# Mutations in a nanobody against a tetratricopeptide repeat protein

The target is a tetratricopeptide repeat protein from Alphaproteobacteria.

Target sequence: MIKHKSEPIISHNSWDALMVLAFFLIDAQRVEKALSILKGMHHINDQDEQVHKLLAYGHFQNGDAAQCLSHIDQFYKLIDDKQAIDGLEILRARALALQGDLQKAQDILERINKG

Starting nanobody, numbered sequentially along the chain: QVQLQESGGGLVQAGGSLTLSCAVSGLPLLGSPMGWFRQAPGKEREFVAAIVVLFGDTYYTDSVKGRFTISRDNAKNTVFLQMNSLKPEDTAVYYCAARNSLSIKYLRRAGYYDYWGQGTQVTVSS

A model of the two together, with the target as the first chain:
């Protein structure tokens, strides 16, 4: 039995500020600090789709393709929109290539290019 | 206090182009999703496009994809909607909207947005 409260421990403004900080840390190639922040946020609330997106980027940058792919899948499960997002599908292709799944990676990129 | 002001609407021939602008004050654009909605006479307000400024992601309703482009000028705190290949069906009042959150879970839903401009009329003649 899982007991989770949906009440925020951190205000929305502070929560969003932590995501912005994690984004800039990923951009600055400080991925270990970014992942530390994001994993803490994820422990508090595992239903934030933007935290999943940042975790996917951070894990890819850290060489963990499996975690990248898992977080991409969770992102799509959490949004109300079924449309593929090109940037995130490119990330998926890169993670698949990192795992050696080159045909799957190429199939994704061909779909994006065909529009 | 957050304020959003649209501009750039007007009358244009079918096939033509217009650029809408949304000037934002009181809200940091870097963190907040911004969207464009439109409302034709007798119809409900509908989603057109959105941008998550910090991440650069853009979202479009199917009927405008490939014709409209949402973008941002960070220096001017301004969000743009470039509308090309306009059709009479694009005739509507266009509204700029902003969220007080980075979440995109319900990005296409008007009720998900906290702040709204007053709207600018776009009329596309056949």
């Amino acid at each position: 039995m899982i007991k989770h409260k949906s009440e925020p421990i951190i205000s929305h403004n502070s929560w969003d500020a932590l995501m912005v900080l994690a984004f800039f840390l990923i951009d600055a190639q400080r991925v270990e600090k970014a992942l530390s922040i994001l994993k803490g946020m994820h422990h508090i609330n595992d239903q934030d789709e933007q935290v999943h997106k940042l975790l996917a980027y951070g894990h890819f940058q850290n060489g963990d393709a499996a975690q990248c792919l898992s977080h991409i899948d969770q992102f799509y499960k959490l949004i109300d929109d079924k449309q593929a997002i090109d940037g995130l599908e490119i990330l998926r292709a890169r993670a698949l290539a990192l795992q050696g799944d080159l045909q799957k990676a190429q199939d994704i990129l061909e779909r994006i290019n065909k529009g | 206090q957050v304020q959003l002001q649209e501009s750039g609407g007007g009358l244009v021939q079918a096939g033509g182009s217009l650029t809408l602008s949304c000037a934002v004050s009181g809200l940091p654009l870097l963190g907040s999703p911004m969207g464009w909605f439109r409302q034709a006479p007798g119809k409900e307000r509908e989603f057109v496009a959105a941008i998550v400024v910090l991440f650069g992601d853009t979202y479009y309703t199917d009927s405008v994809k490939g014709r409209f482009t949402i973008s941002r000028d960070n220096a001017k705190n301004t969000v743009f909607l470039q509308m090309n290949s306009l059709k009479p069906e694009d005739t509507a009042v266009y509204y700029c909207a902003a969220r007080n959150s980075l979440s995109i879970k319900y990005l296409r839903r008007a009720g998900y947005y906290d702040y709204w401009g007053q709207g600018t009329q776009v009329t596309v003649s056949s």

All structures and binding effects here are computed predictions, not experimental measurements.

## L54M

With L54M in the binder's CDR2, predicted binding is essentially unchanged, and the parent sequence stays. Leucine lies against the target's helical residues V20, F23 and F24. Methionine loses F24 but keeps the others, which apparently suffices in this background.

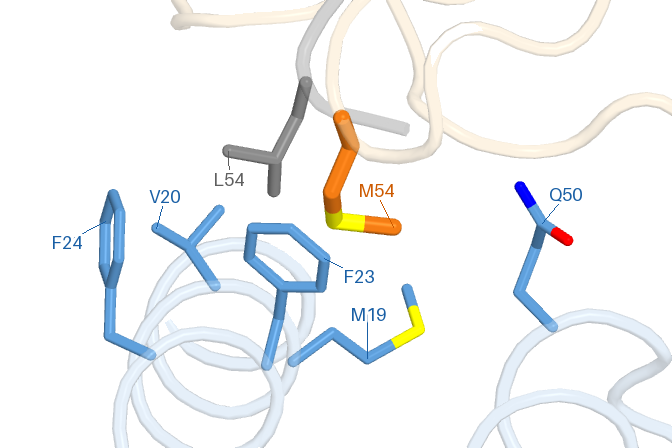
L54M beside target V20, F23 and F24, with the old side chain gray, the new one orange and target residues blue. Each close-up shows one of several predicted models, with close polar atoms joined by dashes; the description keeps to bonds found in a majority of the models.

## L102G

The CDR3 mutant L102G is predicted to bind worse and is set aside. Leucine rests on target D16 and M19, and its backbone hydrogen-bonds to target Q50. Glycine only grazes target E49 and Q50. New contacts from binder L30 and G31 do not seem to make up for the missing side chain.

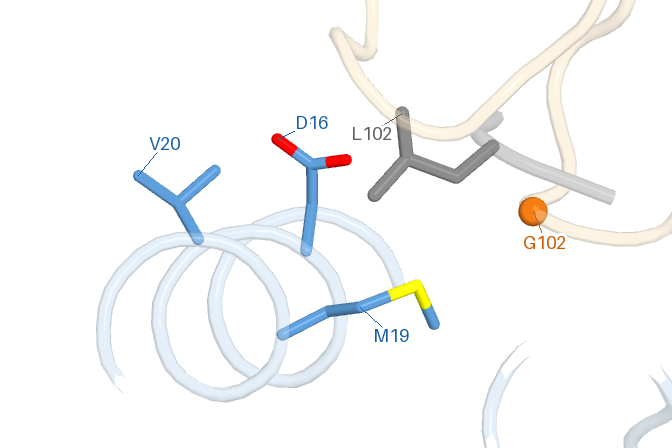
L102G with target D16, M19 and V20.

## I104L

Predicted binding is reduced by I104L in CDR3, so isoleucine stays. Leucine preserves the backbone hydrogen bond to target E49 and the packing against E49 and F75, and adds Q50. Contacts also form elsewhere, but binder K105 loses its backbone bond to target D80. Leucine's different branching may suit the loop less well.

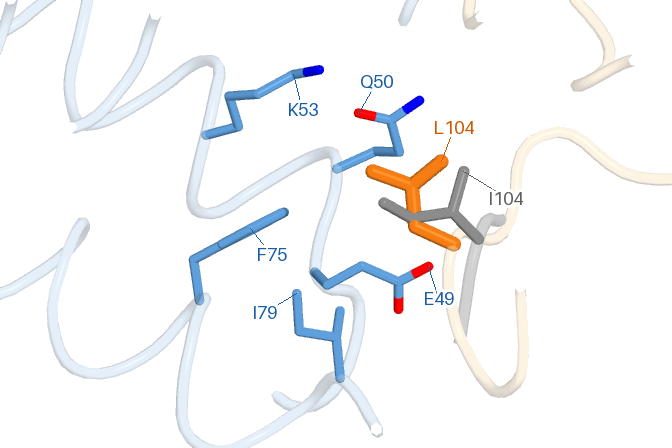
I104L among target E49, Q50, F75 and I79.

## S103N

S103N, also in CDR3, is predicted to bind worse and is not kept. Both serine and asparagine hydrogen-bond to target E49, so the contacts do not explain the difference. The larger amide may be harder to accommodate.

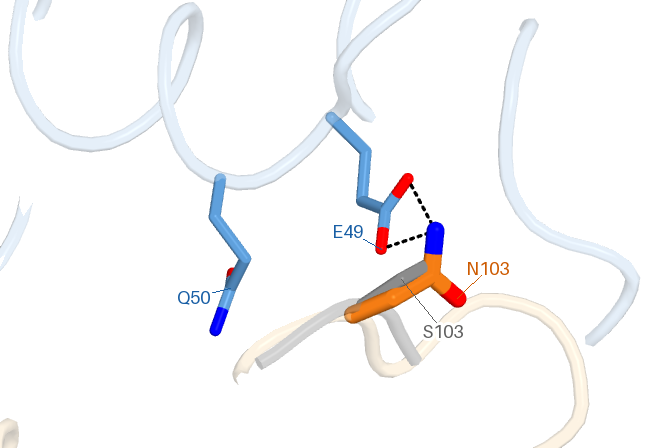
S103N next to target E49 and Q50.

## G111D

G111D leaves predicted binding about the same, and the parent sequence is retained. Neither residue at this CDR3 position makes lasting contact with the target. The salt bridge from binder R109 to target D80 disappears, which suggests that it contributes little.

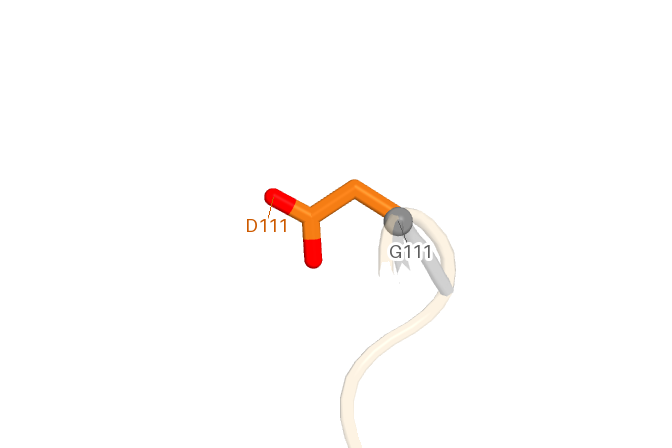
G111D, with the old binder laid onto the new pose and no target residue near enough to draw.

## R108V

Predicted binding is also about unchanged for R108V in CDR3, which is not adopted. Arginine forms a salt bridge with target D81 and a hydrogen bond with target Q83, whereas valine keeps only the packing against D81. Such polar bonds to a target loop may gain little over bonds to water.

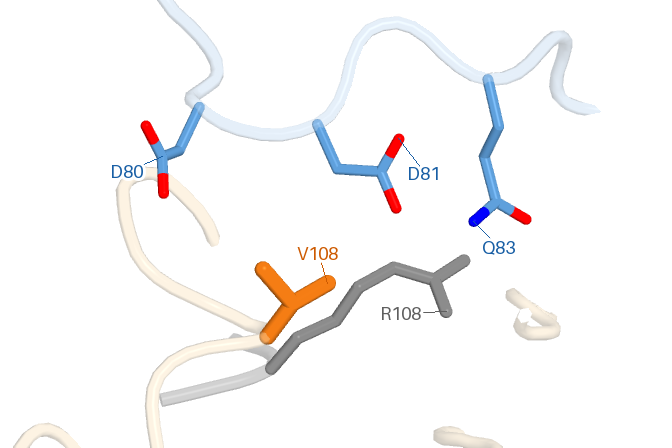
R108V near target D80, D81 and Q83.

## I104V

The I104V mutant is predicted to bind better and becomes the parent sequence. Valine keeps isoleucine's backbone bond to target E49 and its packing against E49 and F75, while adding Q50. Leucine also reaches Q50, so that contact alone cannot explain the gain. A smaller side chain that remains branched at the beta carbon may fit these helical residues more comfortably.

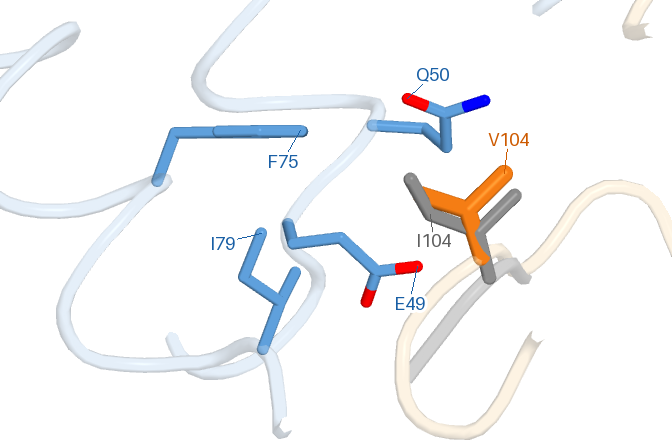
I104V among target E49, Q50, F75 and I79.

## L102P

L102P reduces predicted binding and is dropped. In the current parent sequence, the leucine backbone hydrogen-bonds to target D16 and Q50. Proline still touches target D16 and M19 and bonds to Q50, but the D16 bond is gone, plausibly because proline has no backbone NH. Binder F55 also loses contact with target Q50.

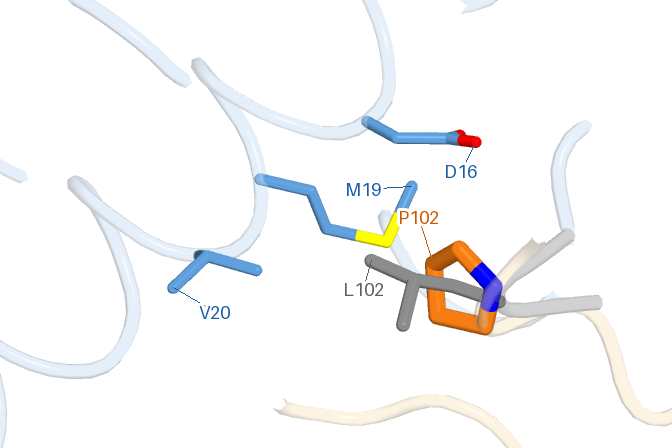
L102P with target D16, M19 and V20.

## L102W

The L102W mutant is predicted to bind far worse, and leucine remains. Tryptophan retains target M19 and the backbone bond to target Q50, but gives up both packing and hydrogen bonding with D16. Its indole is probably too bulky for a site that suits a medium aliphatic side chain.

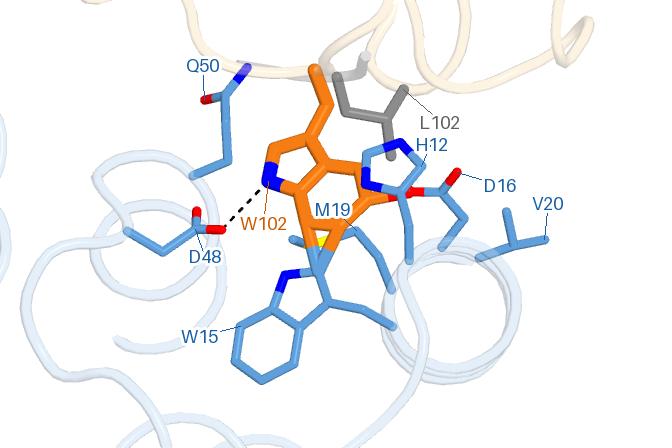
L102W surrounded by target H12, W15, D16, M19 and Q50.

## S103P

Predicted binding is sharply reduced with S103P, which is discarded. Serine hydrogen-bonds to target E49, while the mutant cannot be placed reliably on the target, leaving its contacts uncertain. Proline removes the hydroxyl and restricts the backbone, and either change could matter.

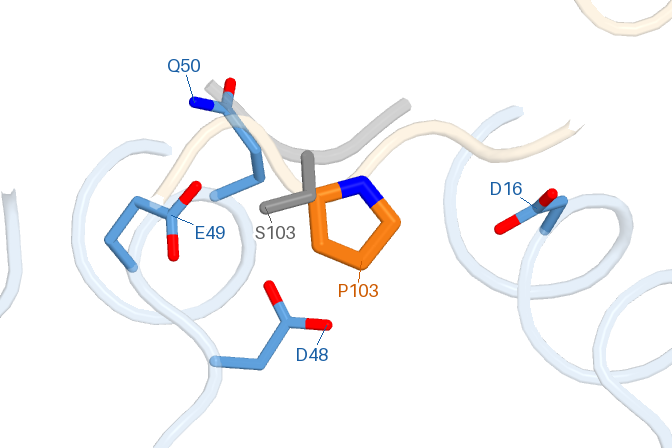
S103P with target D16, D48, E49 and Q50.

## Y106G

Y106G in CDR3 improves predicted binding and joins I104V in the parent sequence. Tyrosine leans on target D80, whereas glycine has no persistent partner. Binder K105 now packs against target E49 but loses its backbone bonds to E49 and D80, and binder V104 loses target Q50. These changes do not readily explain a gain, though glycine's flexibility may let the loop settle with less strain.

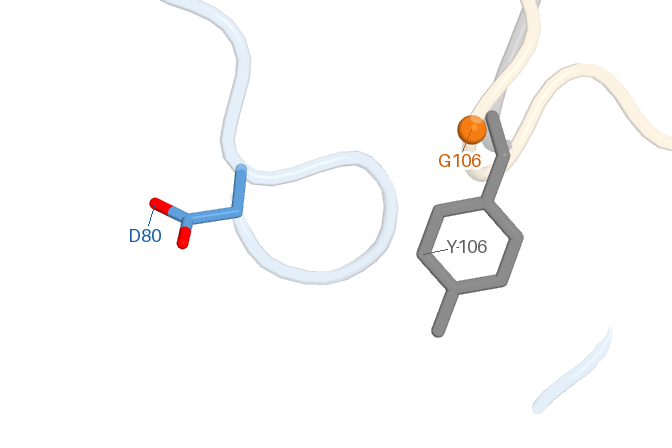
Y106G beside target D80.

## F55R

The CDR2 mutant F55R is predicted to bind much worse and is rejected. Phenylalanine nestles among target F23, Q50, K53 and L54, while arginine reaches only target F23 and Y57. Binder L102 also loses its backbone bonds to target D16 and Q50. A positive charge probably suits this largely nonpolar site poorly, especially beside the target's K53.

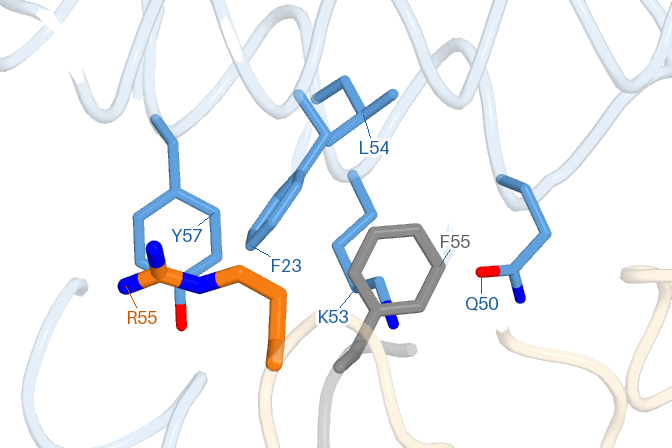
F55R among target F23, Q50, K53, L54 and Y57.

## S103N with I104V and Y106G

In the updated parent sequence, S103N again reduces predicted binding, so serine stays. The hydrogen bond to target E49 survives. Binder K105 regains a backbone bond to E49, but loses its bond to the target's Q47 backbone and its packing against E49 and L78. The extra bulk may displace this stretch of CDR3.

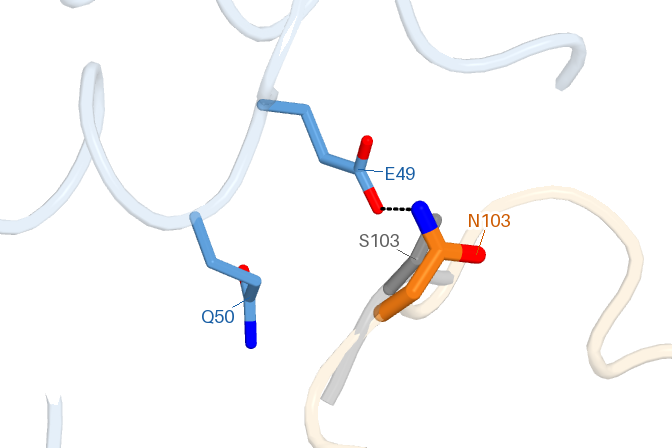
S103N alongside target E49 and Q50.

## Y59F

Predicted binding is improved by Y59F in CDR2, and the mutation is carried forward. Both rings lie against I85 in a target loop, and in the mutant binder L54 recovers a contact with target F24 that had lapsed. Removing the hydroxyl may make the ring a better match for its nonpolar partner.

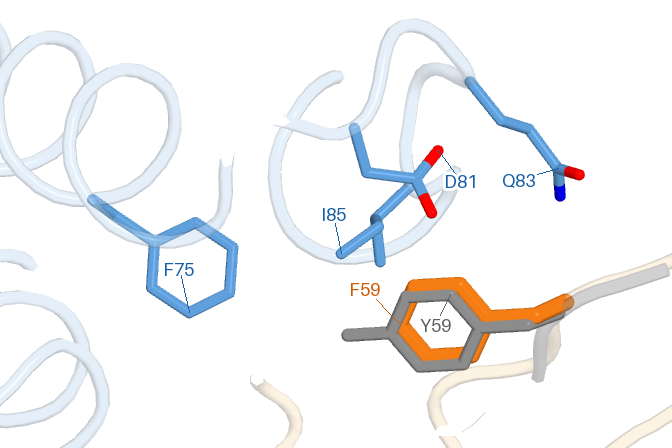
Y59F near target F75, D81, Q83 and I85.

## S103I

S103I is predicted to bind far worse and is not retained. Isoleucine's side chain cannot replace serine's hydrogen bond to target E49, and no dependable binding arrangement emerges. Since asparagine keeps that bond and costs less than proline or isoleucine, the position appears to need both a hydrogen-bond donor and small size.

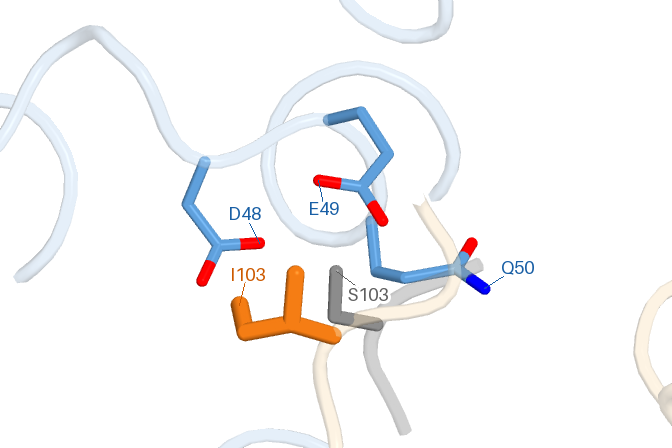
S103I laid onto the earlier design's pose, with target D48, E49 and Q50.

## V52H

With V52H in CDR2, predicted binding is reduced, and valine is kept. Either residue only brushes target Q50. However, binder L54 loses target F24, and binder L102 loses its backbone bond to Q50. The larger ring may act indirectly by disturbing both binding loops.

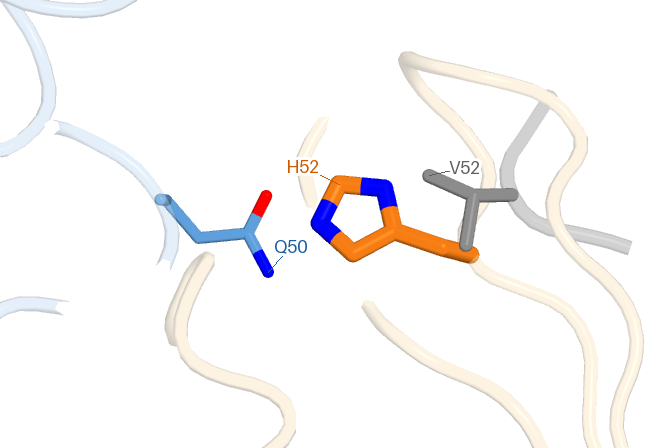
V52H beside target Q50.

## L54M with Y59F, I104V and Y106G

This time L54M is predicted to bind worse, so leucine stays. As before, methionine holds target V20 and F23 but loses F24. The same local change thus has different outcomes in different backgrounds, and the contacts do not show why. A mutation that is neutral in one parent sequence need not be neutral in another.

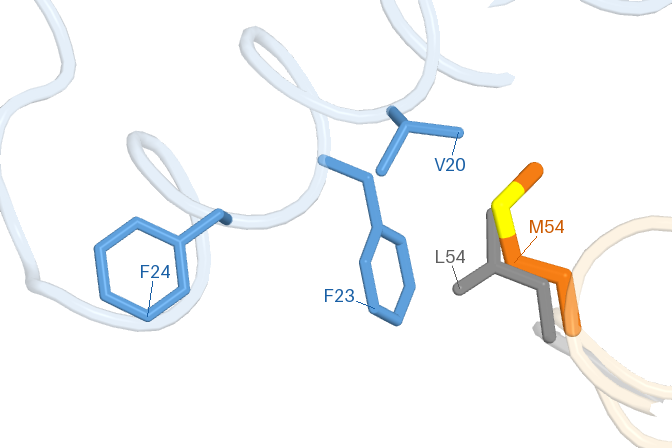
L54M with target V20, F23 and F24.

## The final design: Y59F, I104V and Y106G

The best design carries Y59F, I104V and Y106G. It is predicted to bind far better than the starting nanobody, and its interface is modelled with confidence.

Final sequence: QVQLQESGGGLVQAGGSLTLSCAVSGLPLLGSPMGWFRQAPGKEREFVAAIVVLFGDTFYTDSVKGRFTISRDNAKNTVFLQMNSLKPEDTAVYYCAARNSLSVKGLRRAGYYDYWGQGTQVTVSS

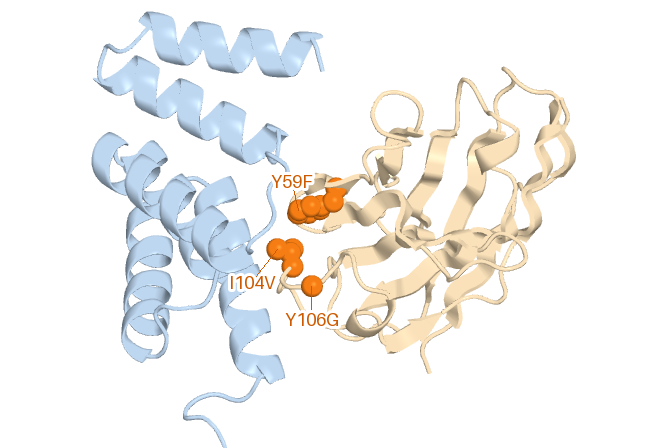
The whole final complex, with the target pale blue, the binder pale orange and side chains that differ from the start as orange spheres.

## What this target wants from a binder

In CDR2, the predictions favor nonpolar side chains: leucine at 54 against target V20, F23 and F24, phenylalanine at 55 among target F23, Q50, K53 and L54, and phenylalanine at 59 on target I85. Binder D57 pairs with target K53, and the backbones of binder T58 and Y60 bond to target Q83, although no mutant tests these positions.

In CDR3, they favor closely matched sizes: leucine at 102 over target D16 and M19, serine at 103 bonding to target E49, and valine at 104 against target E49 and I79. Binder K105 adds contacts with target Q47, E49 and L78. Glycine is preferred to tyrosine at 106, while the salt bridges from binder R108 and R109 each appear dispensable.

The predictions argue most strongly against arginine at binder position 55, tryptophan at 102, and proline or isoleucine at 103. They also disfavor histidine at 52, glycine or proline at 102, asparagine at 103, leucine at 104 and, in the final background, methionine at 54.